# Editing an antibody Fv against a DnaB-like helicase domain

The target is a protein from Enterobacteriaceae containing a DnaB-like helicase N-terminal domain.

Target sequence: MRQDIEASVIGGLLIGGLTPTASDVLATLEPEAFSIPLYRKAFEVIRKQARNRNLIDALMVAEACGEEHFTSILMTSKNCPSAANLKGYAGMVADNYHRRLVLEISKRAARTVLTGMCYSVGSATRQGSSS

The site is mostly helical. Its hydrophobic residues include Leu59, Phe70, Leu74 and Met75, accompanied by the acidic Asp57, Glu63, Glu67 and Glu68 and the basic Lys78.

Starting Fv: VH: DVQLQESGPSLVKPSQTLSLTCSVTGDSITSDHWSWIRKFPGNRLEYMGFVTLGGRVKYNPSLKSRISITRDTSKNQYYLDLNSVTTEDTATYYCANFLQEYWGQGTLVTVSA VL: DIVLTQSPATLSVTPGNSVSLSCRASQSIRTYLHWYQQKSHESPRLLIKYATTLESGIPSRFSGSGSGTDFTLSINSVETEDFGMYFCQQLFSSRLTFGGGTKLEIK

Folding the sequences together gives this model.
């Protein structure tokens, strides 16, 4: 299967509409969880429509995403394998997002420790005692 | 292999409704978006509108008060109704999927008194 | 609406020579352009998807290029079965539009 997991979340929302499962996905998943800008934009639009119009409509979403995205969004709904697996795909997108966040936090922590180690090594050389 | 075939009358009188059927084989009409396109005498092509895989429609604004696209998923068919036709609606009518990878054979509809 | 202007309107060529057909959009459509061939009494046939991608089953003498507003369909060593009408179509906007066509005819 060559379909993007993120595309499957967007496609599942577009073909399934505003179900209780869709509402849960929209409430728990943030747009930043989507690494692909097209799908991040689509998720933002879908969430706005659900909030403001109490519906999810693929054609209205495609129009709202802008002309340059219209065909791509409309074809995302065609290529979706099933709305039935929306919760599963949303969980995978969330897991991938959390892995990216953990990696970024770990990189920042590692840089901070290395910078602090360089500073502490200089300080320890001047200090000869333990406290 | 997807195949599309248009059917309907070849002659329609002015002010009547032009009604065409597209029969699709080799794929379900719920698996794609489906279009109607027409070619006027003089080789001008006009995109008339489409129906999404979920049954929603989008029409060319120039036709919006006169056009209706519907479908019957149990027959794997979709339909064109064009109301209040004039001689200017004389054209060859084609059904096609949304990206127009597959086209029907086309059916000439003449609007004449 | 996005207007597609095809030029020339008619192109006469001797078989074996190469030709280029132009399609110009009234605004940028990035690469969202298809090319079609239509022979007399036949349905249109998709040749090129998204400006440059050759459709399966189309001879390699056909190629597409361009992005933004200026697009070209090239036919290397035109064959007798290539004569007919050629149309471009944009799929950038929700109101899909076609160009006016170029007739390729024998010189």
């Amino acid at each position: 299967m060559r379909q993007d997991i993120e595309a499957s979340v967007i496609g599942g929302l577009l073909i399934g509409g505003l179900t209780p499962t869709a509402s849960d996905v929209l409430a728990t998943l943030e747009p930043e969880a989507f690494s692909i800008p097209l799908y991040r934009k689509a998720f933002e639009v879908i969430r706005k429509q659900a909030r403001n119009r109490n519906l999810i409509d693929a054609l209205m979403v495609a129009e709202a995403c802008g002309e340059e995205h219209f065909t791509s969004i409309l074809m995302t709904s065609k290529n979706c394998p099933s709305a039935a697996n929306l919760k599963g795909y949303a969980g995978m997108v969330a897991d991938n997002y959390h892995r990216r966040l953990v990696l970024e936090i770990s990189k920042r922590a590692a840089r901070t420790v290395l910078t602090g180690m360089c500073y502490s090594v200089g300080s320890a050389t001047r200090q000869g005692s333990s406290s | 292999d997807v195949q599309l075939q248009e059917s309907g009358p070849s002659l329609v009188k002015p002010s009547q409704t032009l009604s065409l059927t597209c029969s699709v084989t080799g794929d379900s009409i719920t698996s794609d978006h489906w279009s109607w396109i027409r070619k006027f005498p003089g080789n001008r092509l006009e995109y008339m509108g489409f129906v999404t895989l979920g049954g929603r429609v989008k029409y060319n604004p120039s036709l919006k008060s006169r056009i209706s696209i519907t479908r019957d998923t149990s027959k794997n068919q979709y339909y064109l109704d064009l109301n209040s036709v004039t001689t200017e609606d004389t054209a060859t009518y084609y059904c096609a999927n949304f990206l127009q990878e597959y086209w029907g054979q086309g059916t000439l509809v003449t609007v004449s008194a | 609406d996005i207007v597609l202007t095809q030029s020339p309107a008619t192109l006469s060529v001797t078989p074996g020579n190469s030709v280029s057909l132009s399609c110009r959009a009234s605004q940028s459509i990035r690469t969202y352009l298809h090319w079609y061939q239509q022979k007399s009494h036949e349905s249109p046939r998709l040749l090129i998807k998204y400006a440059t991608t050759l459709e399966s089953g189309i001879p390699s003498r056909f190629s597409g290029s361009g992005s933004g507003t200026d697009f070209t369909l090239s036919i290397n060593s035109v064959e007798t079965e290539d004569f007919g009408m050629y149309f471009c179509q944009q799929l950038f906007s929700s109101r899909l539009t076609f160009g006016g066509g170029t007739k390729l005819e024998i010189k």

Binder residues are marked HC (heavy chain) or LC (light chain), unmarked residues are the target's, and numbering is sequential along each chain. All structures and binding effects here are computed, not measured. Each mutant is made from, and compared with, the best design so far, the incumbent.

## Serine in place of LC Leu91

Serine at LC 91, in CDR-L3, gives a large predicted gain in affinity. The backbone hydrogen bond to Thr71 survives, and the serine now packs against that residue too. Elsewhere, HC His33 gains a hydrogen bond to Ser77 and HC Glu101 a salt bridge with Lys78. The smaller side chain may let the Fv settle more closely. This mutant becomes the incumbent.

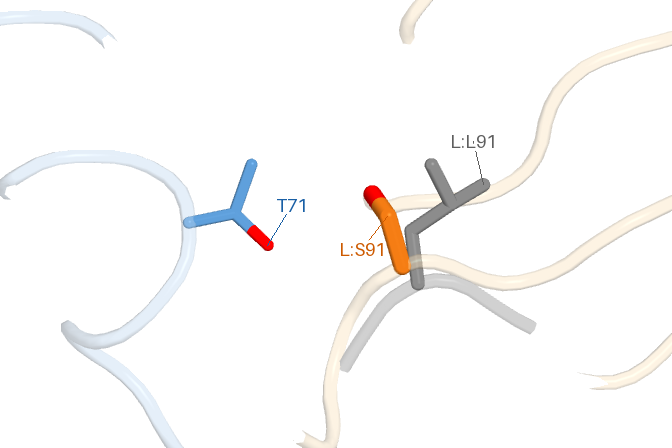
Serine in place of LC Leu91 beside Thr71, with the old side chain gray, the new one orange and target residues blue. Only one of the repeated predictions is pictured each time, with dashes for its possible hydrogen bonds; the description keeps to bonds found in a majority of the models.

## Threonine in place of LC Arg30

With threonine at LC 30, predicted affinity falls. The CDR-L1 arginine hydrogen-bonds to the Glu68 backbone, whereas threonine only grazes Ile36 and Tyr39. It is probably too short to replace that bond, and the incumbent keeps its arginine.

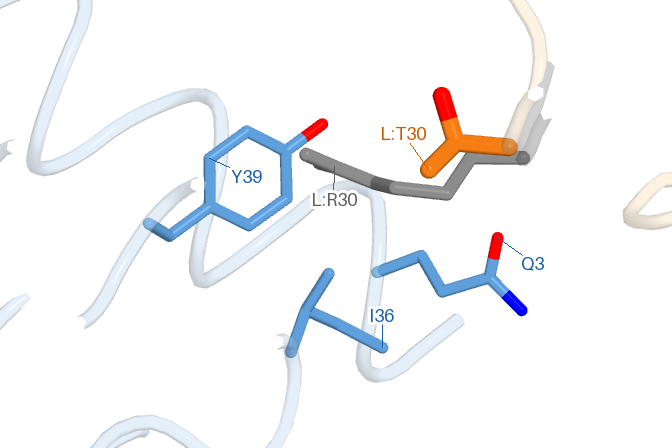
Threonine in place of LC Arg30 near Gln3, Ile36 and Tyr39, with the old binder laid onto the new pose.

## Asparagine in place of HC Leu53, isoleucine in place of LC Tyr32

Together, HC Asn53 and LC Ile32 bring a predicted loss. The asparagine trades leucine's packing on Ile15 and Ser77 for a hydrogen bond to Ser77. The isoleucine rests on Thr71 but cannot make tyrosine's hydrogen bonds to Ser72 and the Glu68 backbone. HC Phe50 also leaves Phe70, and new LC contacts with Glu68 and Thr71 apparently do not compensate. Neither edit is kept.

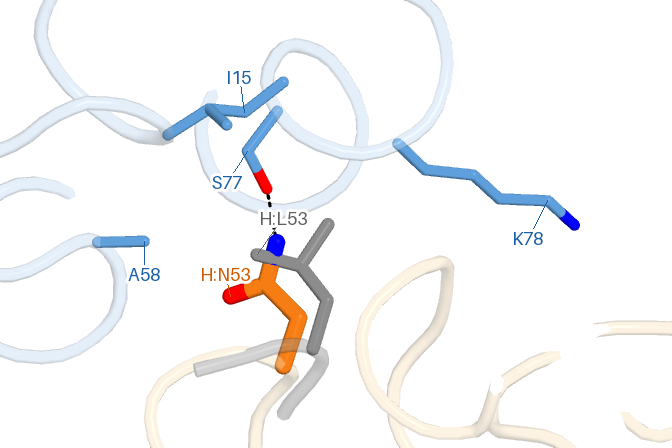
Asparagine in place of HC Leu53, with Ile15, Ala58, Ser77 and Lys78.

## Aspartate in place of HC Ser31, asparagine in place of HC Phe50

Predicted affinity falls steeply with HC Asp31 and HC Asn50, and the mutant has no reliable docking arrangement. The serine only brushes Lys78, while the CDR-H2 phenylalanine covers Leu59, Phe70 and Leu74. Putting a small polar group against that hydrophobic patch is the likelier problem, though the edits are not tested apart.

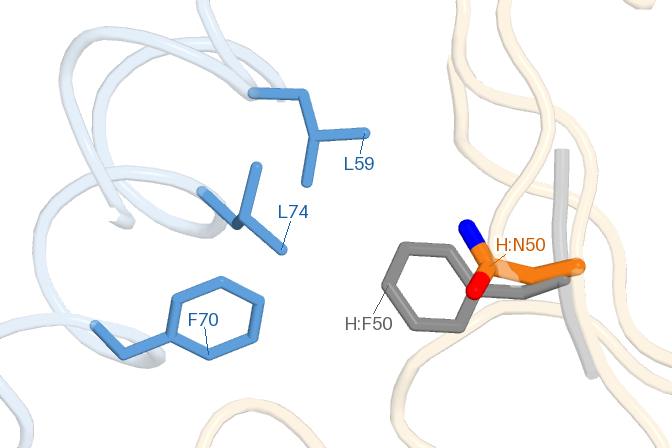
Asparagine in place of HC Phe50 near Leu59, Phe70 and Leu74, with the mutant laid onto the earlier pose.

## Tyrosine in place of HC Asp32

Tyrosine at HC 32 causes a large predicted loss. It still packs against Lys78, but the CDR-H1 aspartate's salt bridge is gone, and HC Leu53 slips off Ser77. A bulky neutral ring seems a poor substitute for a carboxylate beside this lysine.

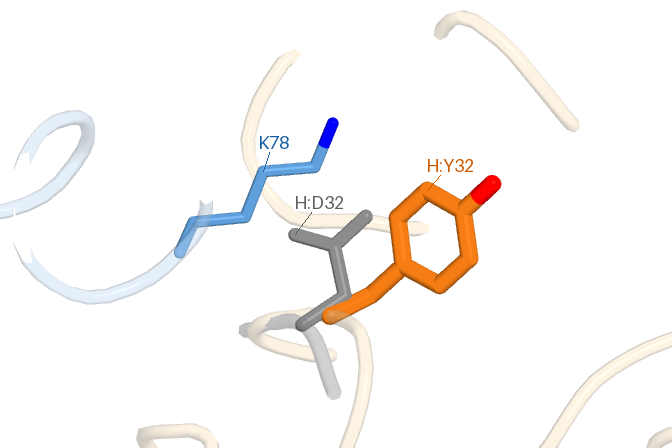
Tyrosine in place of HC Asp32, next to Lys78.

## Methionine in place of HC Val57, serine in place of HC Phe98

The mutant carrying HC Met57 and HC Ser98 suffers a large predicted loss and cannot be placed confidently on the target. The valine has only a glancing contact with Leu59, but the CDR-H3 phenylalanine lies against Leu74. Losing that hydrophobic cover is a plausible cause, although the methionine may contribute.

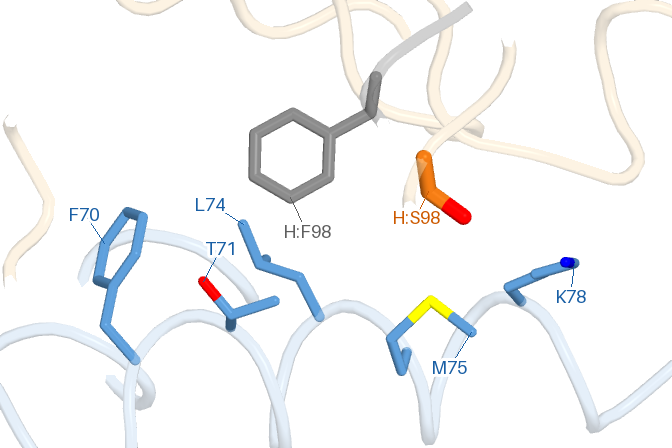
Serine in place of HC Phe98, with Phe70, Thr71, Leu74, Met75 and Lys78.

## Histidine in place of HC Leu99

Histidine at HC 99 makes predicted affinity fall sharply, leaving the binding mode uncertain. The CDR-H3 leucine packs against Thr71 and Met75, a surface that probably suits an aliphatic chain better than a rigid, polar ring.

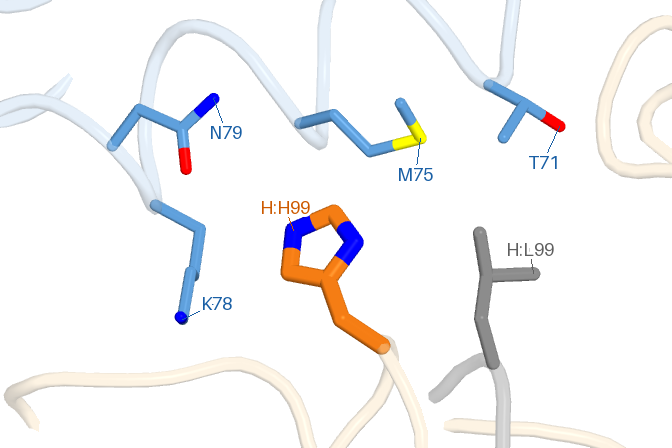
Histidine in place of HC Leu99, with Thr71, Met75, Lys78 and Asn79.

## Aspartate in place of HC His33

For aspartate at HC 33, the predicted loss is large, and no dependable complex emerges. Histidine both packs on Leu74 and hydrogen-bonds to its backbone and to Ser77. Aspartate lacks the ring and normally cannot donate a hydrogen bond, so a charge near Lys78 is presumably little compensation.

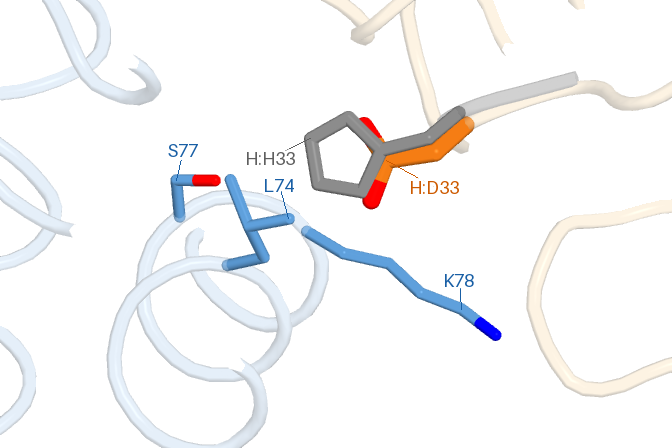
Aspartate in place of HC His33 near Leu74, Ser77 and Lys78, with the mutant laid onto the earlier pose.

## Histidine in place of HC Lys58, glutamine in place of HC Leu99

Predicted affinity falls a long way with HC His58 and HC Gln99, and the pose is unresolved. One edit removes the lysine that pairs with Glu63; the other again puts a polar side chain where leucine meets Thr71 and Met75. Either could be responsible. The incumbent still carries only the LC Ser91 edit.

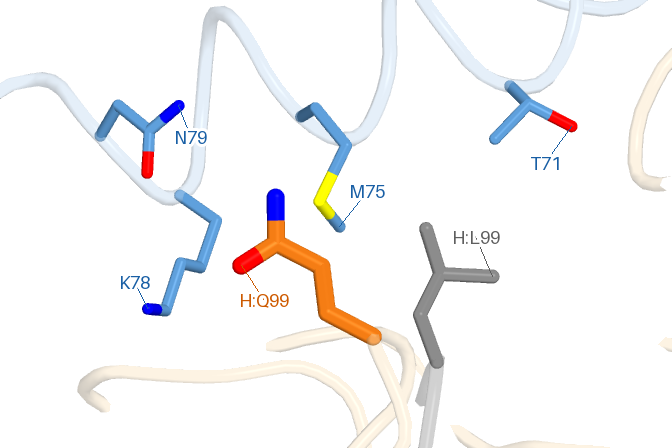
Glutamine in place of HC Leu99, with Thr71, Met75, Lys78 and Asn79.

## Arginine in place of HC Leu53, alanine in place of LC Ser93

With HC Arg53 and LC Ala93, predicted affinity rises. Like leucine, the arginine packs against Ile15, but it also hydrogen-bonds to the backbones of Ser77, Lys78 and Cys80. Carbonyls exposed where a helix ends are natural partners for its guanidinium group. The alanine gives up serine's packing on Glu67 and only skims Glu67 and Thr71.

HC His33 now packs on Lys78, and HC Lys58 on Leu59 and Phe70, while HC Glu101 loses its salt bridge. This comparison alone cannot divide the credit, and both edits pass into the new incumbent.

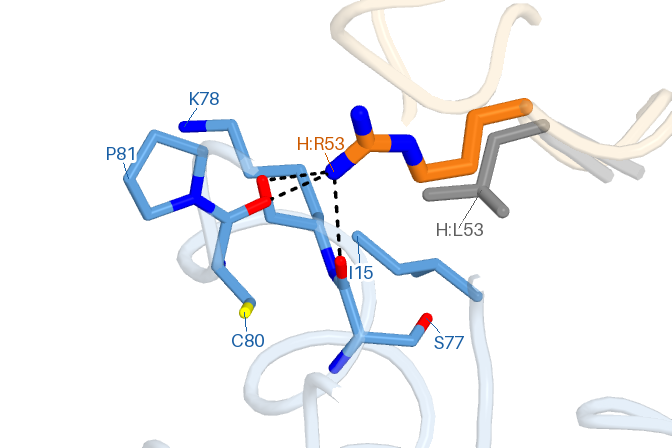
Arginine in place of HC Leu53, with Ile15, Ser77, Lys78, Cys80 and Pro81.

## Leucine in place of HC Arg53, methionine in place of HC Leu99

Combining HC Leu53 with HC Met99 yields a predicted loss. The leucine rests on Lys78 without arginine's backbone bonds or Ile15 contact, and HC His33 stops packing on Lys78. Methionine keeps the Thr71 and Met75 contacts, while HC Phe98 and LC Ser91 gain packing on Thr71. The contacts point toward HC 53 as the cause, and the pair is dropped.

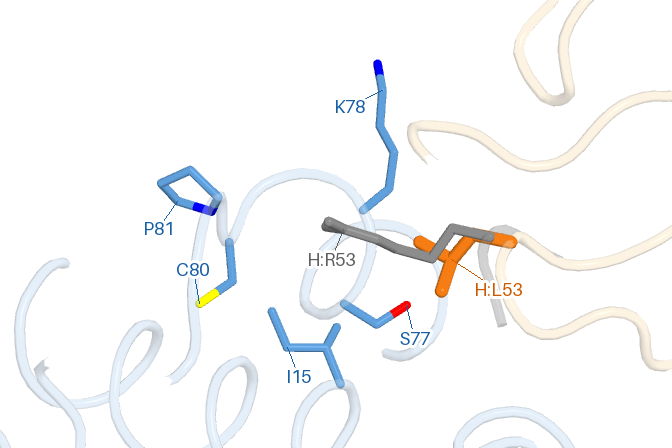
Leucine in place of HC Arg53, with Ile15, Ser77, Lys78, Cys80 and Pro81.

## Serine in place of HC Arg53

A large predicted loss follows from serine at HC 53. It makes no lasting contact with the target, so polarity without reach appears insufficient. HC His33 loses its packing on Lys78 and HC Lys58 its packing on Phe70, although HC Glu101 pairs with Lys78 again and LC Arg30 bonds to the Glu68 backbone.

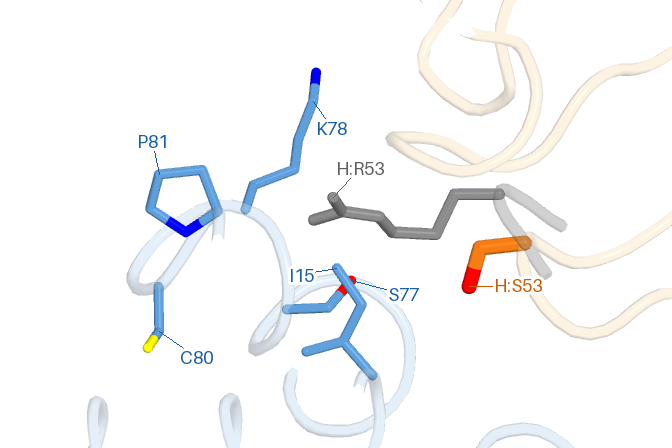
Serine in place of HC Arg53, with Ile15, Ser77, Lys78, Cys80 and Pro81.

## Histidine in place of HC Arg56, aspartate in place of LC Ser91

HC His56 and LC Asp91 together make predicted affinity fall substantially. The histidine still packs on Asp57 and Leu59, but a hydrogen bond replaces arginine's salt bridge with Asp57. The aspartate keeps the backbone bond to Thr71 and packs there, bringing a charge with no evident partner. Both changes could be costly.

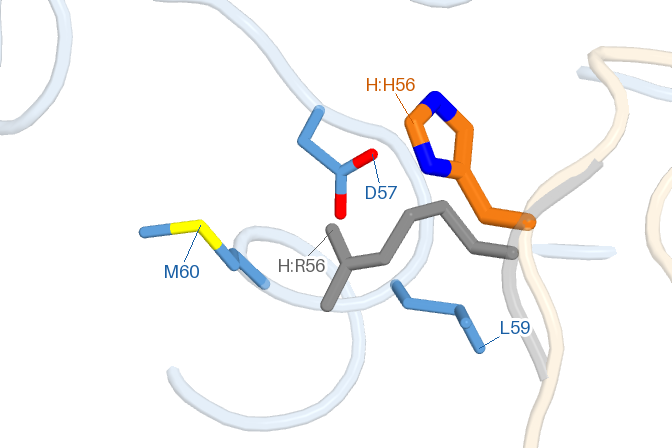
Histidine in place of HC Arg56, with Asp57, Leu59 and Met60.

## Isoleucine in place of HC Arg56

Isoleucine alone at HC 56 produces a large predicted loss, with no convincing placement of the Fv. It might mimic arginine's packing on Leu59, but offers Asp57 nothing polar. This suggests that the CDR-H2 position needs positive charge and reach.

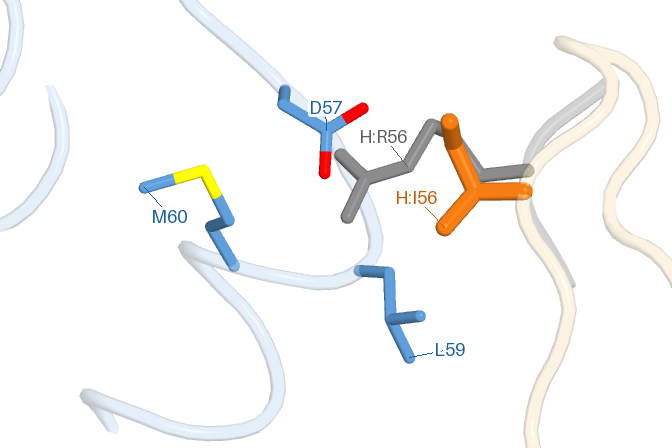
Isoleucine in place of HC Arg56, with Asp57, Leu59 and Met60.

## Serine in place of HC Arg56, alanine in place of HC Phe98

Predicted affinity falls heavily with HC Ser56 and HC Ala98, and the docking is again uncertain. Gone are the arginine that engages Asp57 and Leu59 and the ring that covers Leu74 and Met75. Since replacing HC Arg56 alone can be this damaging, the result says little about HC Phe98 itself.

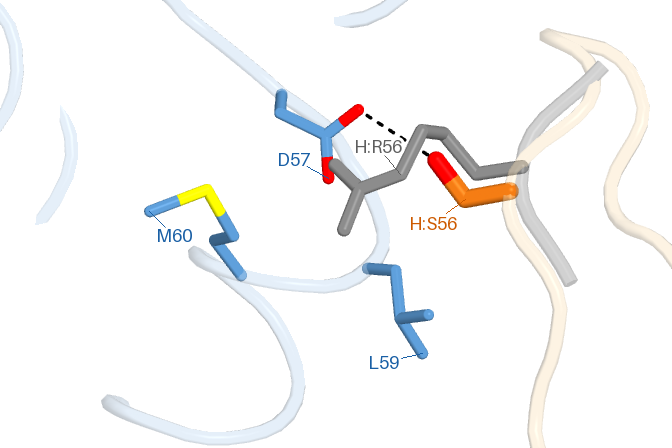
Serine in place of HC Arg56, with Asp57, Leu59 and Met60.

## Leucine in place of HC Arg53

On its own, leucine at HC 53 gives a large predicted loss. It packs on Ile15 and Ser77 but cannot bond to the backbone, and the extra packing by HC His33 and HC Lys58 disappears. HC Glu101 regains Lys78 and LC Tyr32 the Glu68 backbone, seemingly to little effect. Because LC Ala93 stays, this mutant isolates the arginine's contribution.

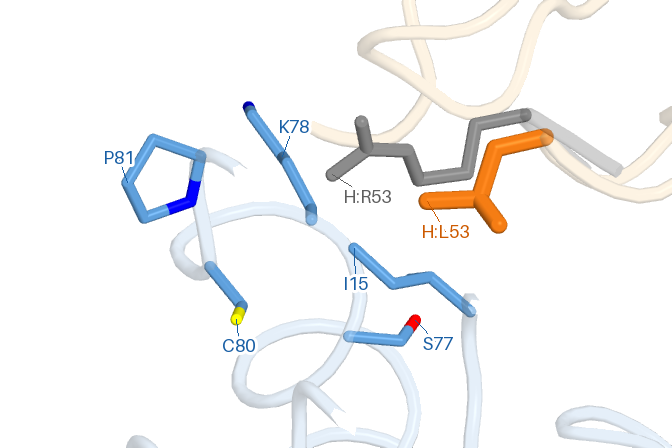
Leucine in place of HC Arg53, with Ile15, Ser77, Lys78, Cys80 and Pro81.

## Methionine in place of HC Leu99

With methionine alone at HC 99, predicted affinity rises. It packs on Thr71 and Met75 just as leucine does, so the contacts do not explain the gain; a flexible nonpolar chain may simply fit better. The result agrees with the milder predicted loss when this edit accompanies HC Leu53. This mutant becomes the incumbent.

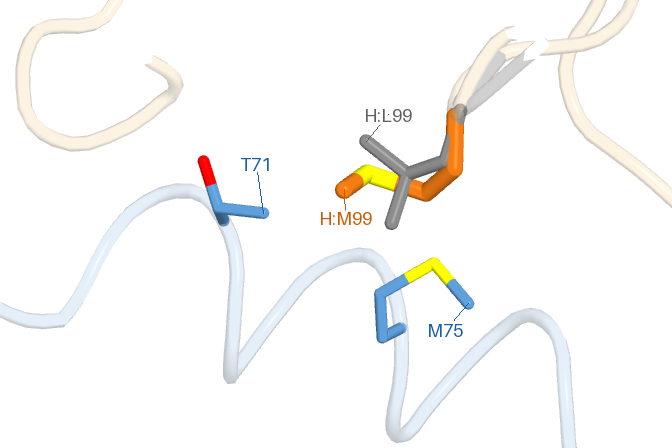
Methionine in place of HC Leu99, with Thr71 and Met75.

## The resulting Fv and its interface

The best design overall carries LC Ser91, LC Ala93, HC Arg53 and HC Met99. It shows a large predicted gain over the start, with a confidently modelled interface.

Final Fv: VH: DVQLQESGPSLVKPSQTLSLTCSVTGDSITSDHWSWIRKFPGNRLEYMGFVTRGGRVKYNPSLKSRISITRDTSKNQYYLDLNSVTTEDTATYYCANFMQEYWGQGTLVTVSA VL: DIVLTQSPATLSVTPGNSVSLSCRASQSIRTYLHWYQQKSHESPRLLIKYATTLESGIPSRFSGSGSGTDFTLSINSVETEDFGMYFCQQSFASRLTFGGGTKLEIK

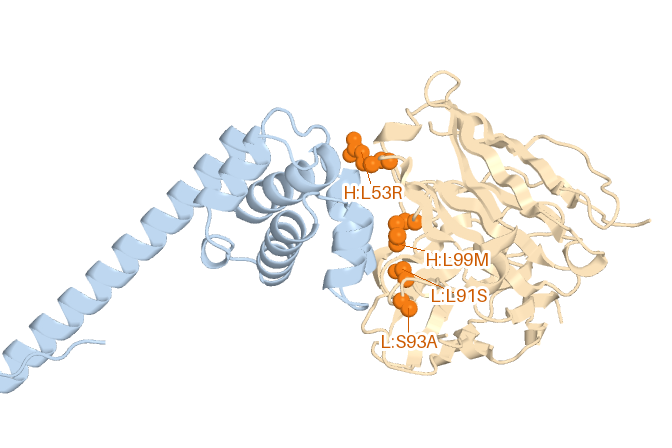
The final complex, with the target pale blue, the binder pale orange and side chains that differ from the start as orange spheres.

The predictions favor nonpolar cover for Leu59, Phe70, Leu74 and Met75: HC Phe50 and HC Phe98, both changed only in paired edits, and methionine at HC 99. Around these, they favor arginine at HC 53 for the backbone of Ser77, Lys78 and Cys80, arginine at HC 56 for Asp57, and histidine at HC 33 for Leu74 and Ser77. Aspartate is preferred to tyrosine at HC 32, although the final model shows only packing with Lys78.

On the light chain, small, neutral LC Ser91 suits Thr71, and LC Arg30 is preferred to threonine. Support for HC Lys58 at Glu63 and LC Tyr32 at Ser72 comes only from paired edits, and LC Ala93 has no demonstrated benefit of its own. The predictions argue against polar replacements over the hydrophobic patch, an acid at HC 33, and shorter, uncharged side chains at HC 53 or HC 56.